# Redesigning a minibinder for a Campylobacter Tram-like protein

The target was a Tram-like protein from an unclassified Campylobacter.

Target sequence: MNTLNKGINMLNFTNMNYIDLKAFTKKKTIFCALNSNAFCMSYEGKNRFLQKDGLALLSLQEELYKTFNLKQKLRYFFIKNALCSKAKTILEEKGFICSYVI

Starting binder: EKEIESYLISVGPVKGLSYFIYLVREGEEEYYYVNYFSKNKSKKITPDYRIKKKKGMTDKEAVKEIVKKIEQ

The predicted pose of the binder on its target:
Amino acid sequence: MNTLNKGINMLNFTNMNYIDLKAFTKKKTIFCALNSNAFCMSYEGKNRFLQKDGLALLSLQEELYKTFNLKQKLRYFFIKNALCSKAKTILEEKGFICSYVI
Amino acid sequence: EKEIESYLISVGPVKGLSYFIYLVREGEEEYYYVNYFSKNKSKKITPDYRIKKKKGMTDKEAVKEIVKKIEQ
């Protein structure tokens, strides 16, 4: 099937709820939404997403899981601009499905 | 009974993750389905609205058009 968006099914994203990240990070380019099936994060910034950004994202994801007692096993990371291969690798190792979106 | 394939192509930028845009193939036709955050729990693919893909239209052009309409 489409390798760019492999494993991404429209039905996984019904009933999404936005999480306000103001209490968790000062970054304005990171967003989070979830439902009972999936935990989604996106990077809306113009700069290339580097390994250090990936590590920070993972730390944030873990904090959110603890704070809200989250259980979702499907995790997605959506990005419109350049994703460094080292950042992609560490996110995928922690179970994120990384997807380039328009 | 139609074969339905869906591919996520865009995630909306108004505060991030406010809408998803899918390319959906229904038989011989392709549509852009637009879903907002919603409480619809149906197992069927049910868009908030859809736009038929025109011949020669790129996904990038379609997303730009859709985003303009959403943000009016």

All structures and binding effects described here came from computational prediction, not from laboratory measurement.

## I9W, P13D and F37L

With I9W, P13D and F37L in the binder, predicted binding went down. Binder Ile9, in the first strand, had made a backbone hydrogen bond with target Ile102. In the binder's loops, Pro13 had grazed target Glu44 and Phe37 had rested on target Met16. The variant could not be placed reliably, and no single change could be blamed.

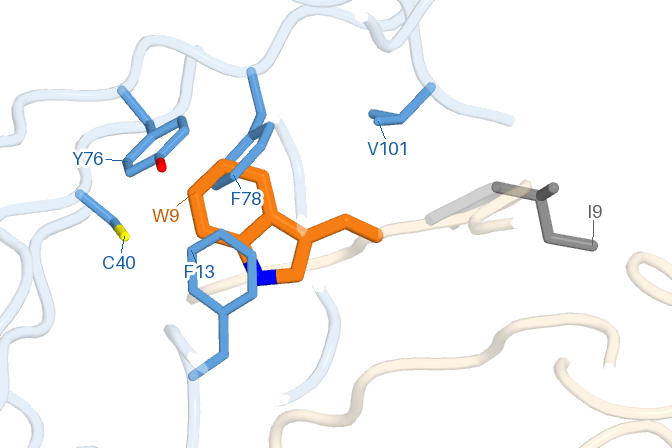
I9W overlaid on the earlier pose near target Phe78 and Val101, with the old side chain gray, the new one orange and target residues blue. The close-ups each come from a single predicted structure, whose polar contacts are dashed; only those that persist from model to model count as bonds in the text.

## S38P, K39R and D48T

Introducing S38P, K39R and D48T left predicted binding about the same. None of these binder loop positions had held a steady contact. Arg39 now lay against target Tyr18, but that brought no clear benefit, and the parent sequence was kept.

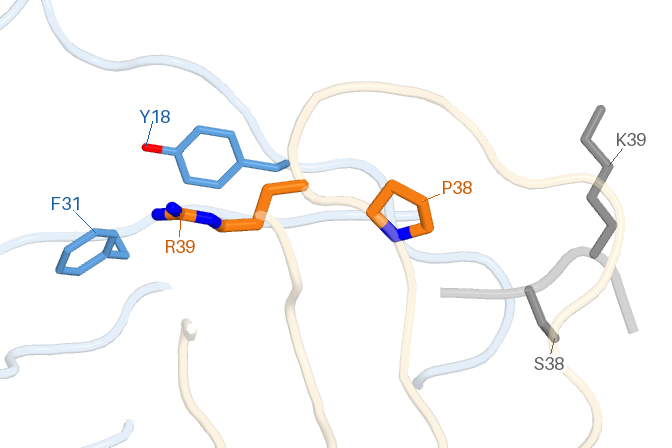
K39R and S38P near target Tyr18 and Phe31, with the old binder overlaid on the new pose.

## S10T, D59G and V63I

The computed effect of S10T, D59G and V63I was negative. All three binder sites had faced target Ile102: Ser10 hydrogen-bonded to its backbone, while in the helix Val63 packed against it and Asp59 brushed it. No dependable pose emerged. Extra methyl groups may have crowded this spot, or glycine may have loosened the helix.

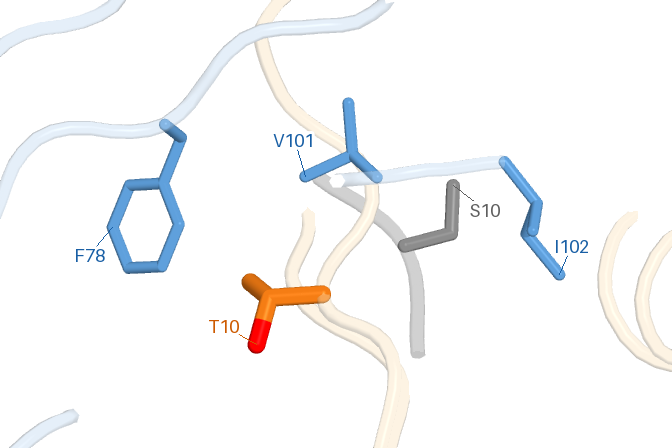
S10T beside target Phe78, Val101 and Ile102.

## I9T and K39E

The predicted outcome of I9T and K39E was a loss, with the binder's placement uncertain. Binder Lys39 had no regular partner, and Ile9 bonded to target Ile102 through backbone atoms that threonine also has. The old contacts therefore did not explain the result.

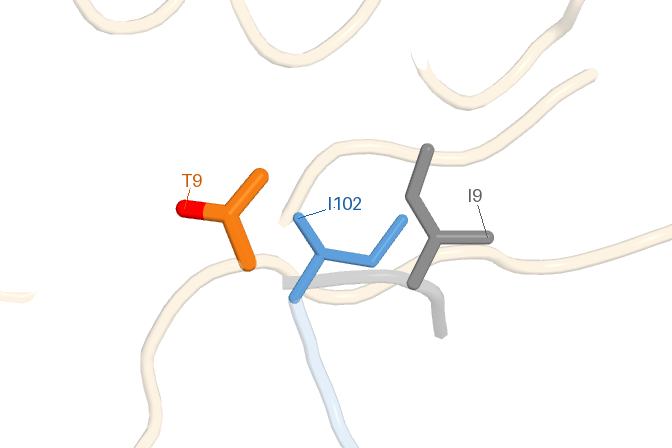
I9T overlaid on the earlier pose beside target Ile102.

## G16M, K43F and I45V

When G16M, K43F and I45V were made, the binder was predicted to bind worse and found no convincing pose. In its loops, Gly16 had only skimmed target Tyr18, Ile45 had skimmed target Leu11, and Lys43 had no stable contact. Such faint contacts left the cause unclear.

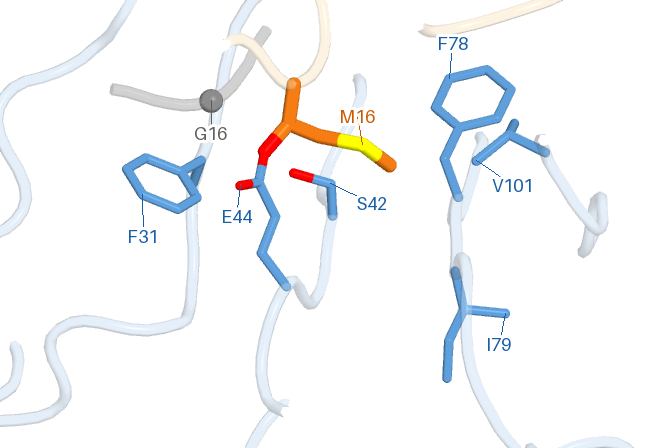
G16M near target Phe31, Ser42, Glu44 and Phe78.

## L17K, S18G and K44M

With L17K, S18G and K44M, predicted binding went up, and this variant became the parent sequence. These binder loop positions had lacked steady contacts. In a shifted pose, Lys17 and Gly18 just reached target Phe31, and Met44 just reached target Asn15. The gain may have owed more to repositioning than to these light touches.

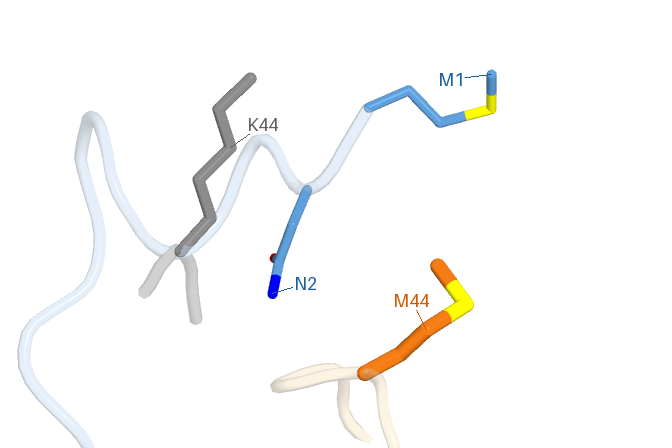
K44M near target Met1 and Asn2, with the old binder overlaid on the new pose.

## I4M, K17L and F20K

Introducing I4M, K17L and F20K sharply lowered predicted binding and left no trustworthy pose. Binder Ile4 had no lasting contact, and K17L undid a recent change. Phe20, in the binder's second strand, had covered target Phe13 and Met16. Putting a charge against those nonpolar side chains was the likeliest cause, though it was not tested alone.

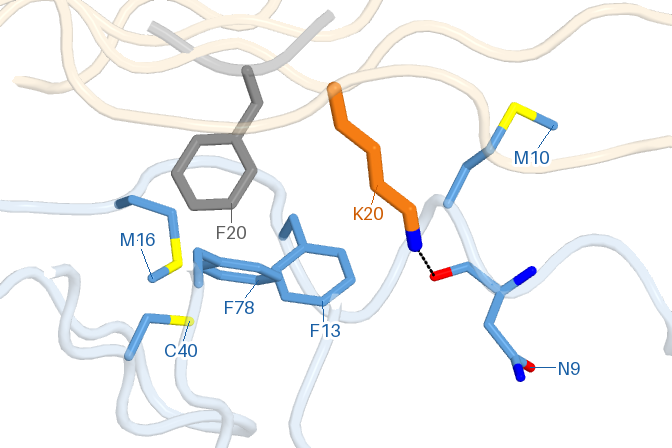
F20K among target Phe13, Met16, Cys40 and Phe78.

## S6A

The computed effect of S6A was positive, and it was carried forward. Both serine and alanine sat against target Met10 from the binder's first strand, but dropping the hydroxyl probably suited that greasy neighbor. The pose shifted, bringing binder Leu8 onto target Val101 and binder Ile9 onto target Ile102, where Ser10 lost its packing. The backbone of binder Gly12 also gained a hydrogen bond to target Tyr18.

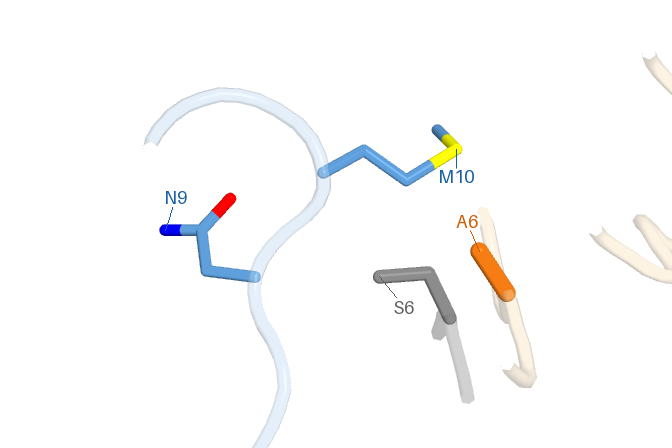
S6A beside target Asn9 and Met10.

## S10L, V11L and Y22M

The predicted outcome of S10L, V11L and Y22M was a large loss, with no reliable placement. Leucine could not replace the side-chain hydrogen bond from binder Ser10 to target Ile102. Binder Val11 had packed against target Phe78, with its backbone bonded to target Lys80, and binder Tyr22 had leaned on target Met10. Disturbing any of these strand contacts could have contributed.

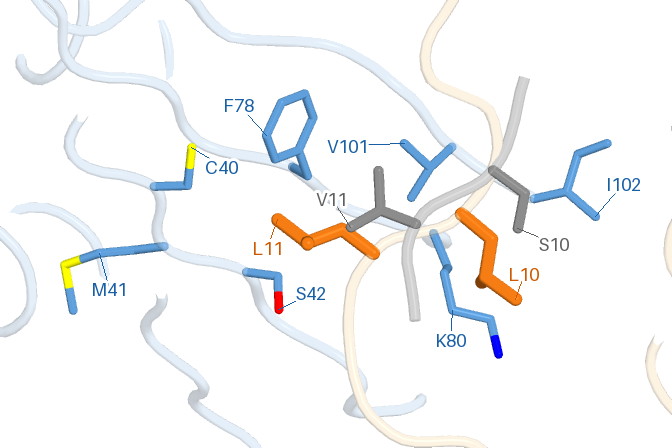
V11L and S10L near target Phe78, Lys80 and Ile102.

## G16A, Y22F and K60M

When G16A, Y22F and K60M were made, the binder was expected to bind worse. Binder Phe22 reached target Phe13 as well as Met10, while Ala16 and Met60 kept the old contacts with target Tyr18 and Ile102, respectively. Binder Ser38 gained hydrogen bonds to target Met16 and Asn17, and Ile9 lost its packing on target Ile102. These mostly favorable contacts did not account for the decline.

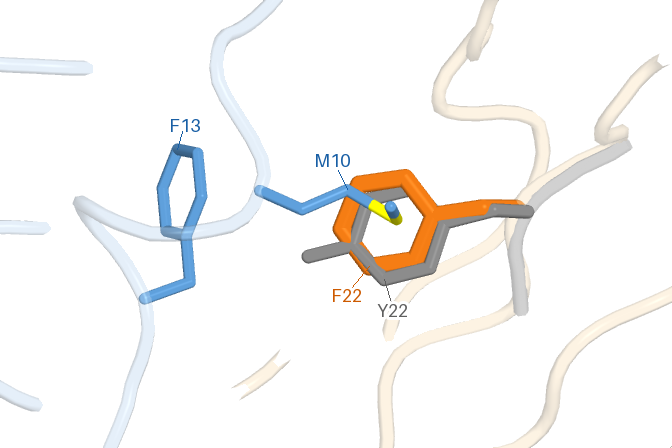
Y22F beside target Met10 and Phe13.

## L8I and Y22F

With L8I and Y22F, predicted binding went up, and both entered the parent sequence. Binder Ile8 traded target Val101 for Phe13 while still touching target Ile8 and Phe78. Binder Phe22 spanned target Ile8, Met10 and Phe13, suggesting a more continuous hydrophobic patch. In the shifted pose, target Lys6 gained a salt bridge with binder Glu3 and a backbone bond with binder Ala6, although the Gly12 bond was lost. Since Y22F had also appeared in a weaker variant, its benefit alone remained unproven.

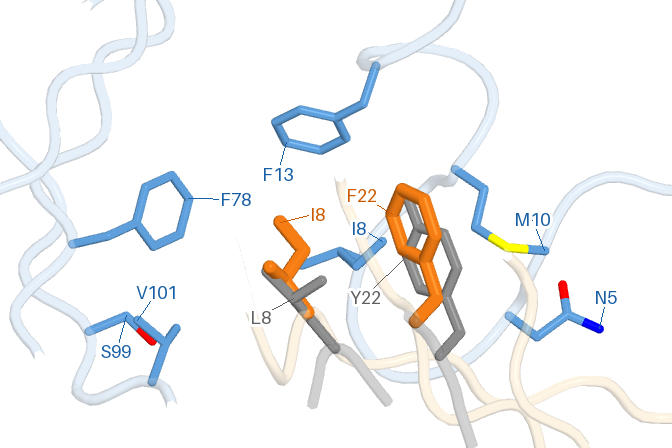
L8I and Y22F near target Ile8, Met10, Phe13 and Phe78.

## S10I

Introducing S10I greatly lowered predicted binding. Binder Ser10 had packed against target Ile102 and hydrogen-bonded to its backbone, whereas isoleucine merely grazed target Val101. The binder moved, losing its salt bridge and backbone bond to target Lys6. Together with the threonine and leucine variants, this suggested that the site needed both a hydroxyl and a small side chain.

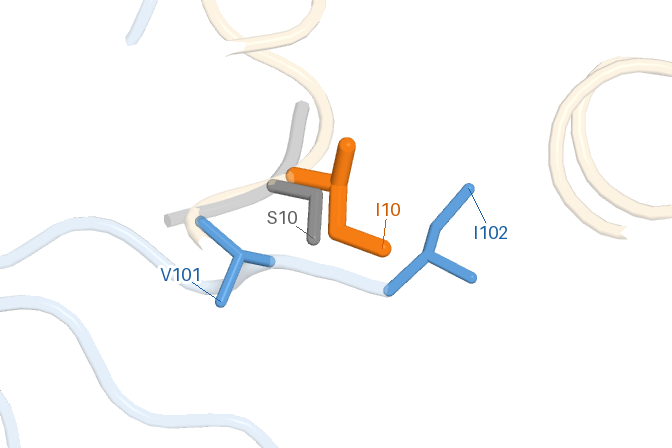
S10I beside target Val101 and Ile102.

## N40I, T46N and M57T

The computed effect of N40I, T46N and M57T was neutral, so the parent sequence stood. Of these binder loop residues, only Thr46 had touched the target, lightly at Asn15. None of the replacements made a steady contact, which probably explained the tolerance.

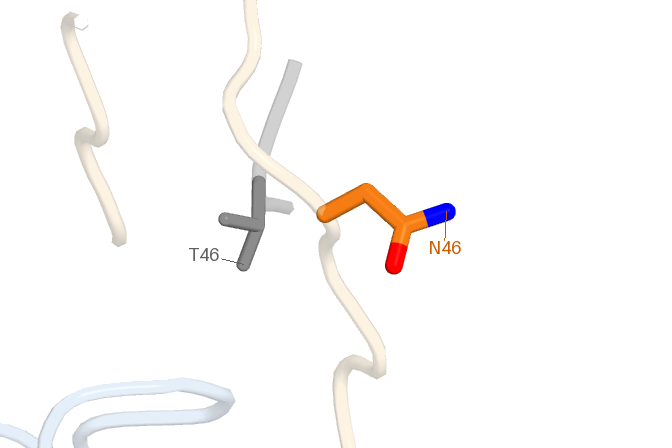
T46N, with the old binder overlaid on the new pose and no target residue close enough to draw.

## Y7R, F20H and N35D

The predicted outcome of Y7R, F20H and N35D was a loss. Binder Arg7 gave up tyrosine's contact with target Gly7. Binder His20 kept target Phe13 and Met16 but no longer reached Cys40 or Phe78. Like lysine earlier, this more polar residue seemed a poor fit for the hydrophobic site. Binder Asp35 remained marginal, and the backbone bond from Ala6 to target Lys6 disappeared.

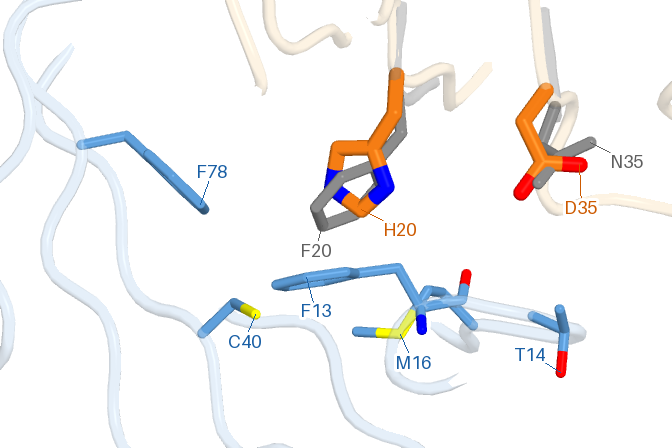
F20H and N35D near target Phe13, Thr14, Met16, Cys40 and Phe78.

## K2T, I8Y and F22W

When K2T, I8Y and F22W were made, the binder was predicted to bind far worse. Binder position 2 lost only a faint contact with target Asn2. Binder Tyr8 left target Ile8, Phe13 and Phe78 for Ile102, and Trp22 also lost target Ile8. The larger rings probably overfilled the patch, as the pose shifted and binder Ala6 lost its backbone bonds to target Lys6 and Ile8.

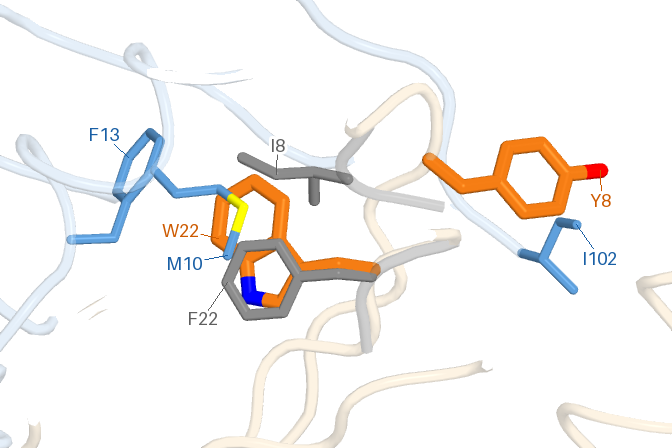
I8Y and F22W near target Met10, Phe13 and Ile102, with the old binder overlaid on the new pose.

## E1Q, S38K and N40I

With E1Q, S38K and N40I, predicted binding went up, and all three were retained. Binder Ser38 had only brushed target Tyr18, but Lys38 lay along target Asn15 and made a backbone bond with Met16. Gln1 and Ile40 had no steady contacts, making S38K the plausible contributor, although it was not isolated. As the pose shifted, target Lys6 lost its salt bridge and backbone bond but gained packing from binder Tyr7.

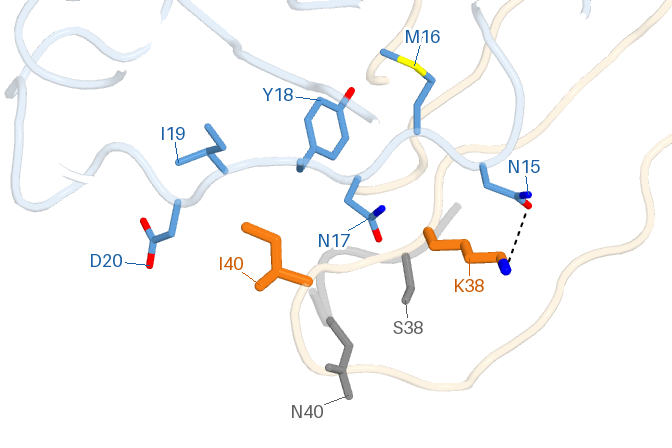
S38K and N40I near target Asn15, Met16, Asn17 and Tyr18.

## What the predictions favored

The best design combined E1Q, S6A, L8I, L17K, S18G, Y22F, S38K, N40I and K44M. It was predicted to bind far better than the starting binder, through a confidently modelled interface.

Final binder: QKEIEAYIISVGPVKGKGYFIFLVREGEEEYYYVNYFKKIKSKMITPDYRIKKKKGMTDKEAVKEIVKKIEQ

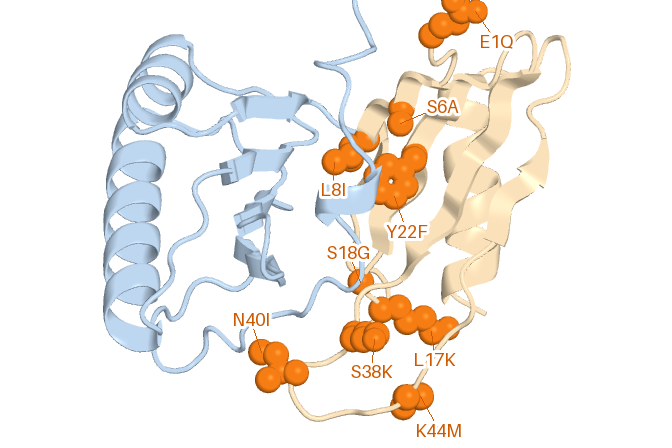
The whole final complex, with the target pale blue, the binder pale orange and side chains that differ from the start as orange spheres.

The predictions favored a binder whose first strand was fastened by hydrogen bonds: Ala6 to target Ile8, Ile9 and Ser10 to target Ile102, and Val11 to target Lys80. Position 10 did best as serine, and the slightly larger threonine appeared only in a weaker variant.

The target's nonpolar surface of Ile8, Met10, Phe13, Met16 and Phe78 called for closely fitting hydrophobic residues. The binder supplied a small alanine at position 6, branched side chains at 8 and 11, and phenylalanines at 20 and 22, with Val24 and Tyr33 also covering target Met10. Around this core, binder Pro13, Phe37 and Lys38 engaged the target's Asn15 to Tyr18 loop, while Lys60 and Val63 flanked target Ile102.

The clearest predicted liability was a bulky nonpolar residue at binder position 10. Combined changes also argued against polar or charged residues at 20 and oversized rings at 8 and 22.